The target is a MobQ family relaxase from Enterobacterales.

Target sequence: MAIFHQNFKILTRTTKDGKSKSSLYLAAYNNRERLTDELTGQTFDYTKKDDLYTNGIILPDGAPEHFRDRSTLWNSAERAESRKDSQLCRSFIVALPRELNGEQNEELLQQYIKKNFVKKGMCADYAIHGINSKNPHAHVMLTMREVNQHGFCAKKNRDWNKKQNMDIWRRSWAVS

Starting minibinder sequence: SFEEELKILKAIAKDWDLDELKFYFDLTESELNYLREENKDGDEEIEKEIKENEEIREYFKERIAKEAEKEIKKQNQ

The two are predicted to dock like this:
Amino acid sequence: MAIFHQNFKILTRTTKDGKSKSSLYLAAYNNRERLTDELTGQTFDYTKKDDLYTNGIILPDGAPEHFRDRSTLWNSAERAESRKDSQLCRSFIVALPRELNGEQNEELLQQYIKKNFVKKGMCADYAIHGINSKNPHAHVMLTMREVNQHGFCAKKNRDWNKKQNMDIWRRSWAVS
Amino acid sequence: SFEEELKILKAIAKDWDLDELKFYFDLTESELNYLREENKDGDEEIEKEIKENEEIREYFKERIAKEAEKEIKKQNQ
Repeated sequence: MAIFHQNFKILTRTTKDGKSKSSLYLAAYNNRERLTDELTGQTFDYTKKDDLYTNGIILPDGAPEHFRDRSTLWNSAERAESRKDSQLCRSFIVALPRELNGEQNEELLQQYIKKNFVKKGMCADYAIHGINSKNPHAHVMLTMREVNQHGFCAKKNRDWNKKQNMDIWRRSWAVS
Repeated sequence: SFEEELKILKAIAKDWDLDELKFYFDLTESELNYLREENKDGDEEIEKEIKENEEIREYFKERIAKEAEKEIKKQNQ
């Protein structure tokens, strides 16, 4: 079960039906929260869903501590992306092993995220769903820009989009 | 393999409601837009990912149609 790692997906701001996308949309969905995109005033509310086991934000060294607030983190990320075709975040789903309990699964997930993403400078926002169900799984969001104590950097790290890195990260989950 | 990954995704999505299905359809569309922009040079690995995401999109499209049909039947009762 731990061998499943959905291909990474990139959320872009452009929509084909004219609606703007937002990383607050995905963060609210994954974390079963109510979040407001401060640039647009849109509120996203998924609090009616009741399958969330646990969630968390993991920050790289040197990131601002107020990025531990989910609304602050993703609204800051949105403000750093000025173009309509901007890449807002990277997202993936992993299946969790049924033989591990919730605490064990969270530790496994956190170590995987720290090793492969946070140590490279990404902020991560994870949510574990359905831990006692037939298909326990986690949703993970990753920021697209490096971060320092003042916020997100102006330049993206283009190495993070390379296909070979994605294959390495998927293989790393399989052996964990 | 992609076939095994798709089966697991379908199992995770089995209990998703219409809003969740539309959400993931939109997310898959966003990924397809990204991949097509990256594939200006015809890279074979990117072509494979496009085809895989097109199959995932069709799955969600079919599920959306089924769930929308159920809602229409409820309204007509």

All structures here are modeled, so every effect on binding is a prediction rather than a measurement.

The first mutant carries Glu29Asp in the binder's second helix, where the glutamate forms a salt bridge with target Lys16. The calculation is indifferent, and the starting design remains the parent, the design on which each new mutant is built and against which it is judged. Aspartate keeps the charge but makes no lasting contact, probably because it is shorter. That salt bridge appears dispensable.

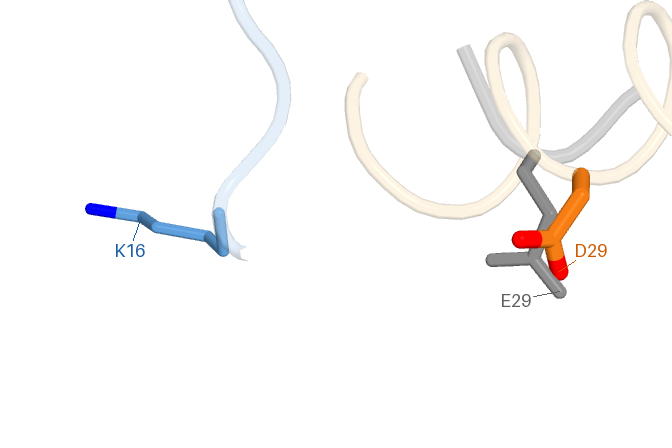
Glu29Asp beside target Lys16, with the old side chain in gray, the new one in orange and the target in blue. The close-ups each come from a single predicted structure, whose polar contacts are dashed; the text follows the consensus of the predictions, so the two can differ.

Tyr24Phe, also in helix 2, removes the hydroxyl from a residue that rests against target Ile93 and His139 and hydrogen-bonds to the histidine. The calculation has no real preference, so the parent stays. Phenylalanine lies against target Leu26 and Tyr29 instead. Binder Trp16 gains a hydrogen bond to target Tyr29, while binder Phe23 leaves that ring and binder Glu20 loses its salt bridge to target Arg32. The gains and losses may cancel.

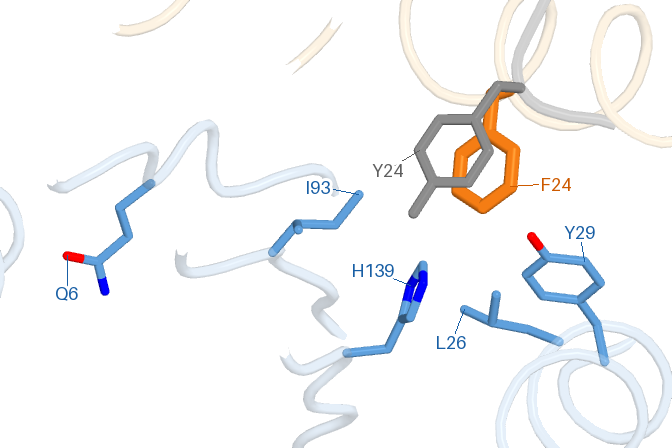
Tyr24Phe with target Leu26, Tyr29, Ile93 and His139.

Phe23Pro replaces the neighboring ring, which sits against Tyr25, Leu26 and Tyr29 on a target helix. This mutant is strongly disfavored by the calculation and is dropped. No reliable binding arrangement emerges. Proline lacks the backbone NH used in helical hydrogen bonding, so distortion of the binder's second helix is a likely cause.

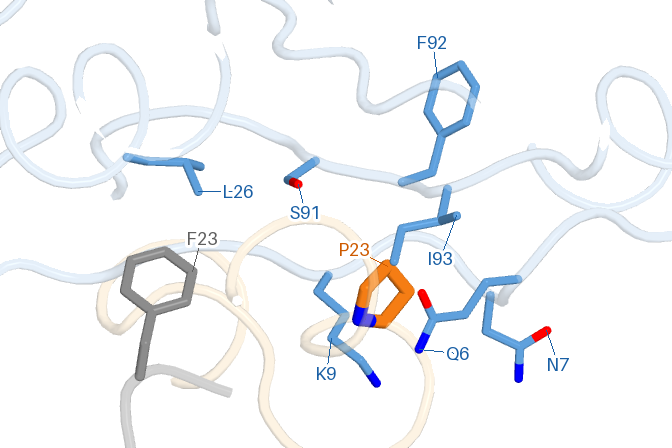
Phe23Pro laid onto the parent's pose, with target residues including Lys9, Leu26 and Ile93.

In helix 1, Ala11Leu enlarges a residue that only grazes target Asn135. The calculation strongly disfavors it, and alanine stays. The mutant cannot be placed on the target with any certainty. A branched, nonpolar side chain may fit poorly beside this loop, though so faint an original contact does not explain the size of the effect.

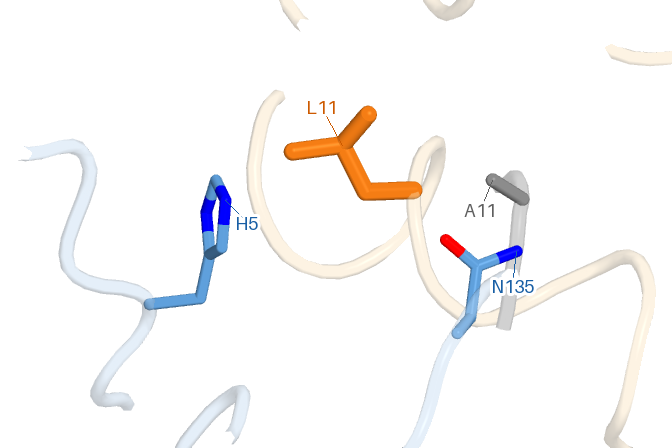
Ala11Leu with target His5 and Asn135.

The next mutant pairs Ala11Lys, at that same spot by target Asn135, with Tyr34Phe in helix 2, where the tyrosine leans on target Ile10. It is neither favored nor disfavored, and neither mutation is kept. Binder Lys11 makes a backbone hydrogen bond with target Asn135, and the phenylalanine preserves the contact with Ile10. Position 11 can evidently hold a long side chain, perhaps because lysine is more flexible and polar than leucine.

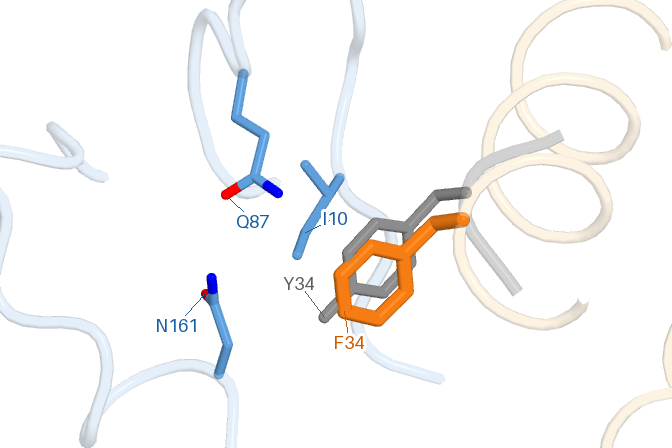
Tyr34Phe with target Ile10, Gln87 and Asn161.

Leu9Tyr and Tyr34His change a helix 1 residue with no stable target contact and, again, the ring on target Ile10. The pair comes out about level with the parent, which is retained. The new tyrosine brushes target Asn7 and Ile93, while the histidine makes no persistent contact. Either the packing at position 34 matters little in this parent, or the two mutations offset each other.

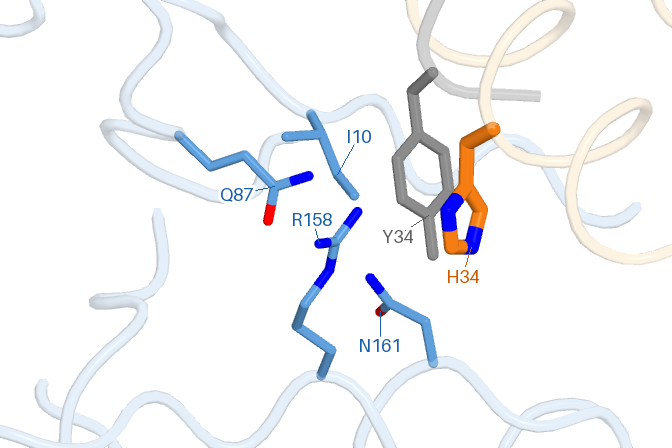
Tyr34His with target Ile10, Gln87, Arg158 and Asn161.

Tyr24His returns to the tyrosine that meets target Ile93 and His139. It is heavily disfavored by the calculation and discarded. The model finds no dependable placement for the binder. Since phenylalanine is tolerated here, the missing hydroxyl is an unlikely cause. More plausibly, histidine is too small or too polar for a site bordered by target Leu26, Tyr29 and Ile93.

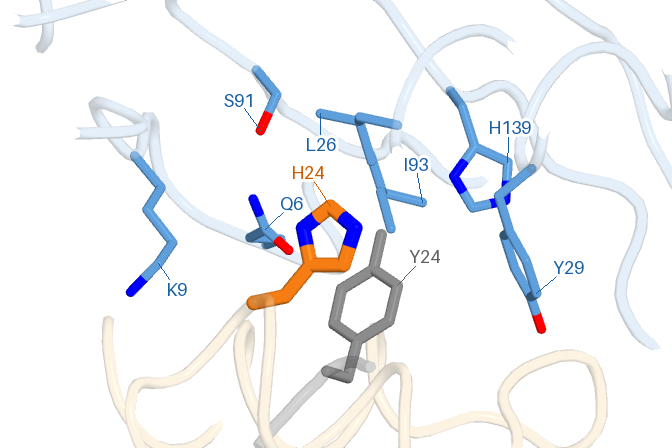
Tyr24His with target Leu26, Tyr29, Ile93 and His139.

Thr28Ile alters a helix 2 residue in glancing contact with target Lys9. The calculation favors this mutant, which becomes the parent. Isoleucine touches that lysine just as lightly, and binder Tyr24 loses its packing and hydrogen bond with target His139, so the contacts do not explain the gain. Isoleucine is more hydrophobic than threonine and better suited to a helix, and it may stabilize the binder itself.

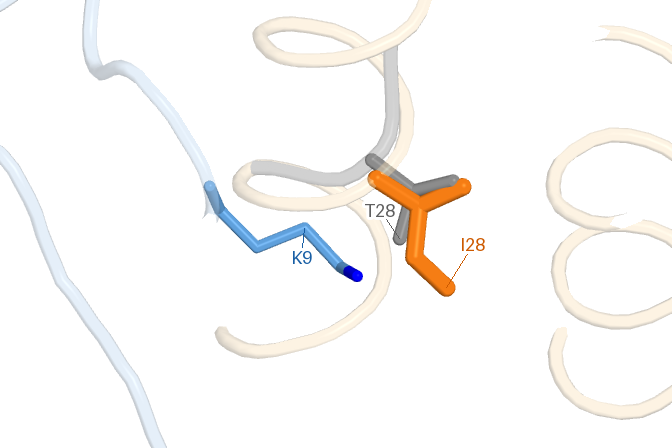
Thr28Ile beside target Lys9.

On this parent, Ile12Asp and Tyr24Trp change a helix 1 residue lying against target His137 and the ring lying against target Ile93. The combination is strongly disfavored and is not carried forward. It yields no trustworthy model of the complex. Aspartate may bury a charge where a nonpolar side chain used to pack, or tryptophan may be too bulky, but the two effects cannot be separated.

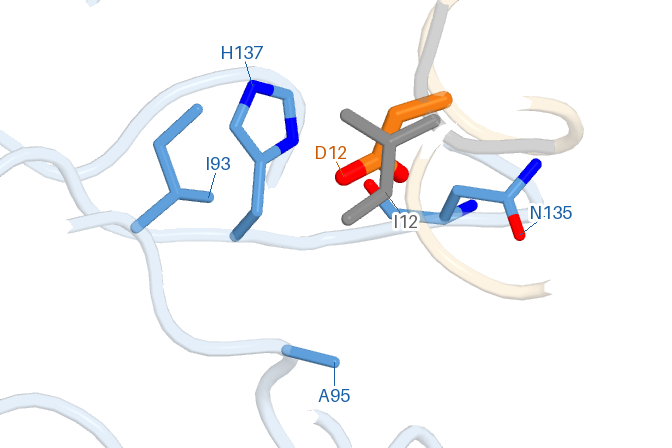
Ile12Asp laid onto the parent's pose, with target Ile93, Ala95, Asn135 and His137.

Phe23Trp enlarges the ring that meets target Tyr25, Leu26 and Tyr29. The calculation sees little difference, and phenylalanine stays. Tryptophan keeps both tyrosines and trades Leu26 for target Ile93 and His139. Binder Tyr24 also gains a hydrogen bond to target Gln6, and binder Leu27 reaches target Ser91. The site seems roomy, but new contacts need not improve predicted binding.

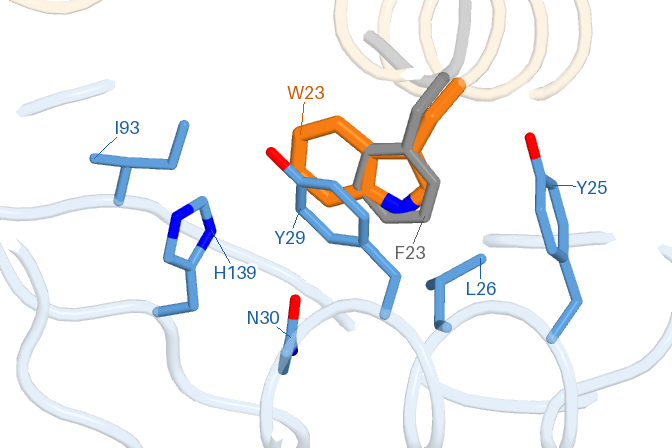
Phe23Trp with target Tyr25, Leu26, Tyr29, Ile93 and His139.

Lys14Glu and Glu20Tyr come together. Binder Lys14, in helix 1, has no regular partner on the target. Binder Glu20, in helix 2, packs against and hydrogen-bonds to target Tyr29 and forms a salt bridge with target Arg32, but it also sits near the like charge of target Asp51. The mutant is favored by the calculation, and both mutations pass into the parent.

Binder Tyr20 now rests on target Tyr29, while Glu14 remains out of contact. Binder Phe23 adds packing with target Leu11 and Lys21, and binder Asp26 gains a salt bridge to target Lys19. Binder Ser30 and Glu31 lose their hydrogen bonds to the target backbone. Aromatic packing and relief of charge repulsion could explain the gain, although a contribution from Lys14Glu cannot be excluded.

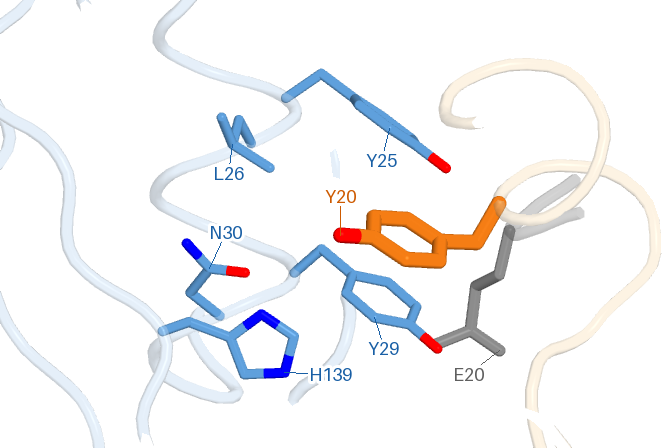
Glu20Tyr, with the old binder laid onto the new pose, near target Tyr25, Leu26, Tyr29 and His139.

Leu27Thr changes a helix 2 residue that spans Lys9 and Leu11 on a target strand. The calculation disfavors it, so leucine is kept. Threonine still meets the lysine but no longer reaches target Leu11. The shorter, more polar side chain probably gives up useful hydrophobic packing.

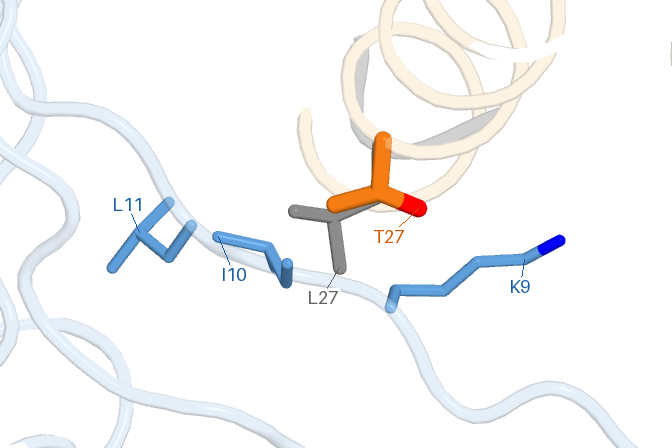
Leu27Thr with target Lys9, Ile10 and Leu11.

Farther along helix 2, Glu37Pro replaces a residue with no consistent target contact. The predicted effect is negligible, and the parent stands. Proline makes no lasting contact either. Unlike position 23, this site lies beyond the main binding stretch, where a disturbed backbone may cost little.

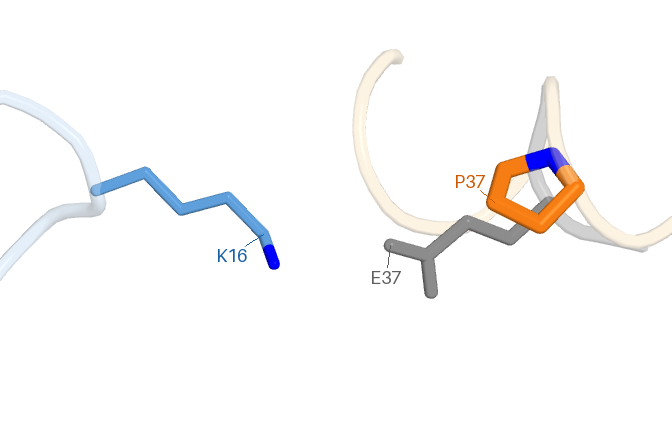
Glu37Pro with target Lys16.

Phe23Glu puts a charge in place of the ring that now contacts target Leu11, Lys21, Tyr25 and Leu26. The calculation treats mutant and parent about equally, and the parent is kept. Glutamate loses both leucines but still lies against target Tyr25 and Lys21, forming a salt bridge with the lysine. Binder Glu5 gains a hydrogen bond to the backbone of target His5, and binder Glu52 engages target Gln6. Polar interactions seem to compensate, which supports the idea that proline's problem here is the backbone rather than the missing ring.

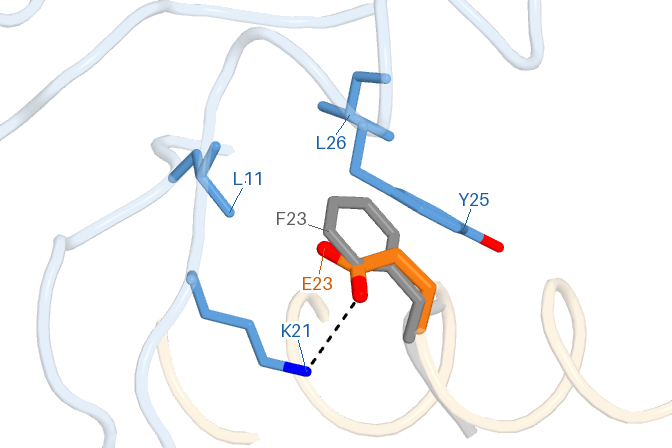
Phe23Glu with target Leu11, Lys21, Tyr25 and Leu26.

Tyr20Glu and Glu49Leu change the ring on target Tyr29 and a helix 3 residue that skims target Lys163. This pair is disfavored by the calculation and set aside. The restored glutamate packs against and hydrogen-bonds to target Tyr29 and forms a salt bridge with target Lys49, while the leucine finds no stable partner. Binder Ser30 regains a hydrogen bond to the backbone of target Ile10, and binder Asp26 loses target Lys19. The result again suggests that tyrosine suits position 20, though once more a second mutation clouds the comparison.

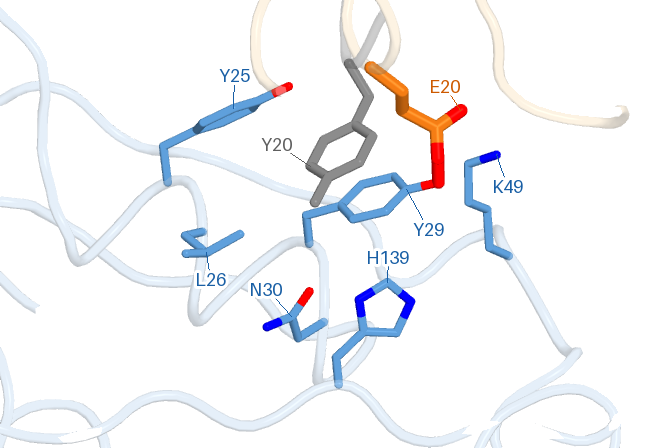
Tyr20Glu with target residues including Tyr29, Lys49 and His139.

Ser30Thr adds a methyl group to a helix 2 residue in light contact with target Ile10, Thr12 and Thr15. The calculation favors it, and it becomes the parent. Threonine's own contacts remain faint, but one turn along the helix, binder Tyr34 now packs against target Ile10 and hydrogen-bonds to target Gln87. The benefit may be indirect, through a small change in how the helix sits.

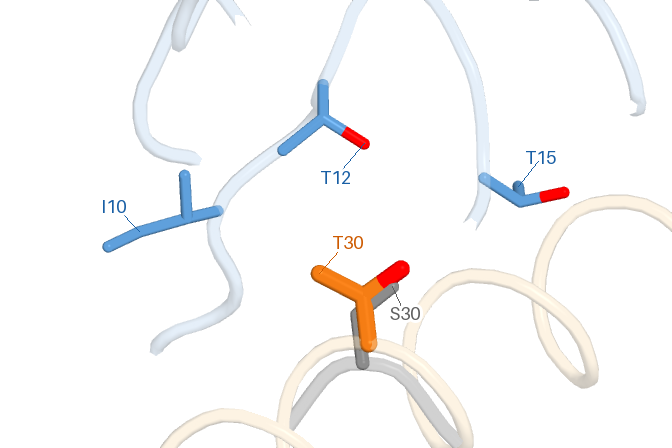
Ser30Thr with target Ile10, Thr12 and Thr15.

Glu31Pro and Tyr34Glu, both in helix 2, replace a glutamate lying against target Lys9 and the tyrosine that meets target Ile10 and Gln87. The calculation strongly disfavors the pair, leaving the parent in place. Neither new residue keeps a hold on the target. Proline may distort the helix within its binding stretch, and glutamate lacks the ring's packing surface, but their shares of the loss are unknown.

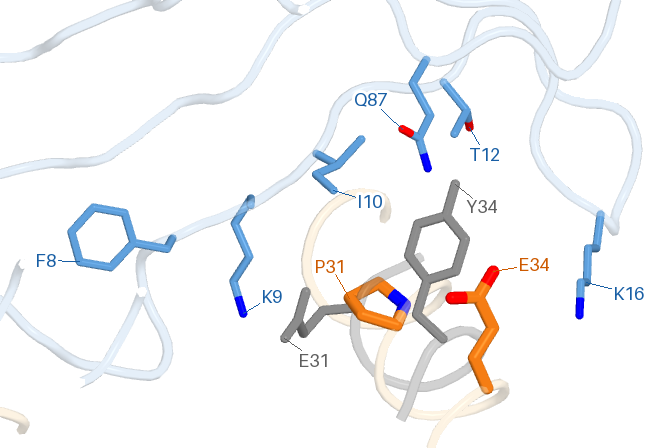
Tyr34Glu and Glu31Pro with target residues including Lys9, Ile10 and Gln87.

The best design overall carries Lys14Glu, Glu20Tyr, Thr28Ile and Ser30Thr. The calculation strongly favors it over the starting design and models its interface with confidence.

Final sequence: SFEEELKILKAIAEDWDLDYLKFYFDLIETELNYLREENKDGDEEIEKEIKENEEIREYFKERIAKEAEKEIKKQNQ

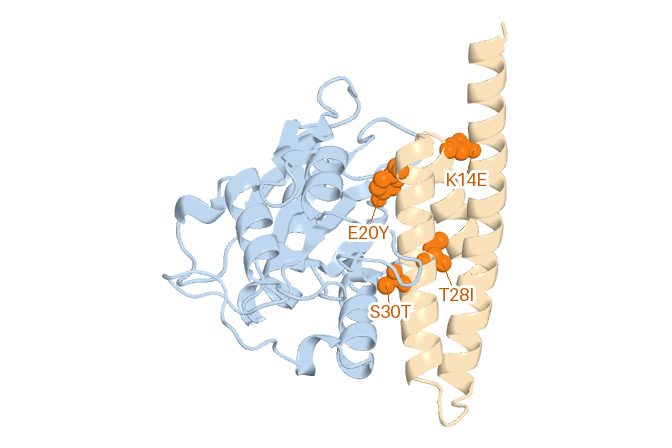
The whole final complex, with the target in pale blue, the binder in pale orange and the side chains that differ from the start as orange spheres.

For this target, the predictions favor a binder whose intact second helix presents aromatic and hydrophobic side chains. Binder Tyr20 lies on target Tyr29 and His139, Leu27 spans target Lys9 and Leu11, and Tyr34 meets target Ile10 and Gln87. Binder Phe23 covers target Leu11, Lys21, Tyr25 and Leu26, although tryptophan or glutamate does about as well. Position 24 prefers tyrosine or phenylalanine, even though it is not among the final design's main contacts. Isoleucine at 28 and threonine at 30 are favored despite hardly touching the target.

Around this helix, binder Glu5, Ile12 and Trp16 pack against target Phe4, His137 and Ile93, respectively. Acidic and polar side chains suit the target's lysines: binder Asp17 pairs with target Lys49, Asp26 pairs with target Lys19 and Lys21, Asn33 rests on target Lys16, and Asn53 hydrogen-bonds to target Lys9.

The predictions argue against leucine at binder position 11, proline at 23, histidine at 24 and threonine at 27. They also disfavor Ile12Asp with Tyr24Trp, Tyr20Glu with Glu49Leu, and Glu31Pro with Tyr34Glu, each judged only as a pair. Broadly, they favor keeping the nonpolar contacts filled and keeping proline out of the part of helix 2 that lies along the target.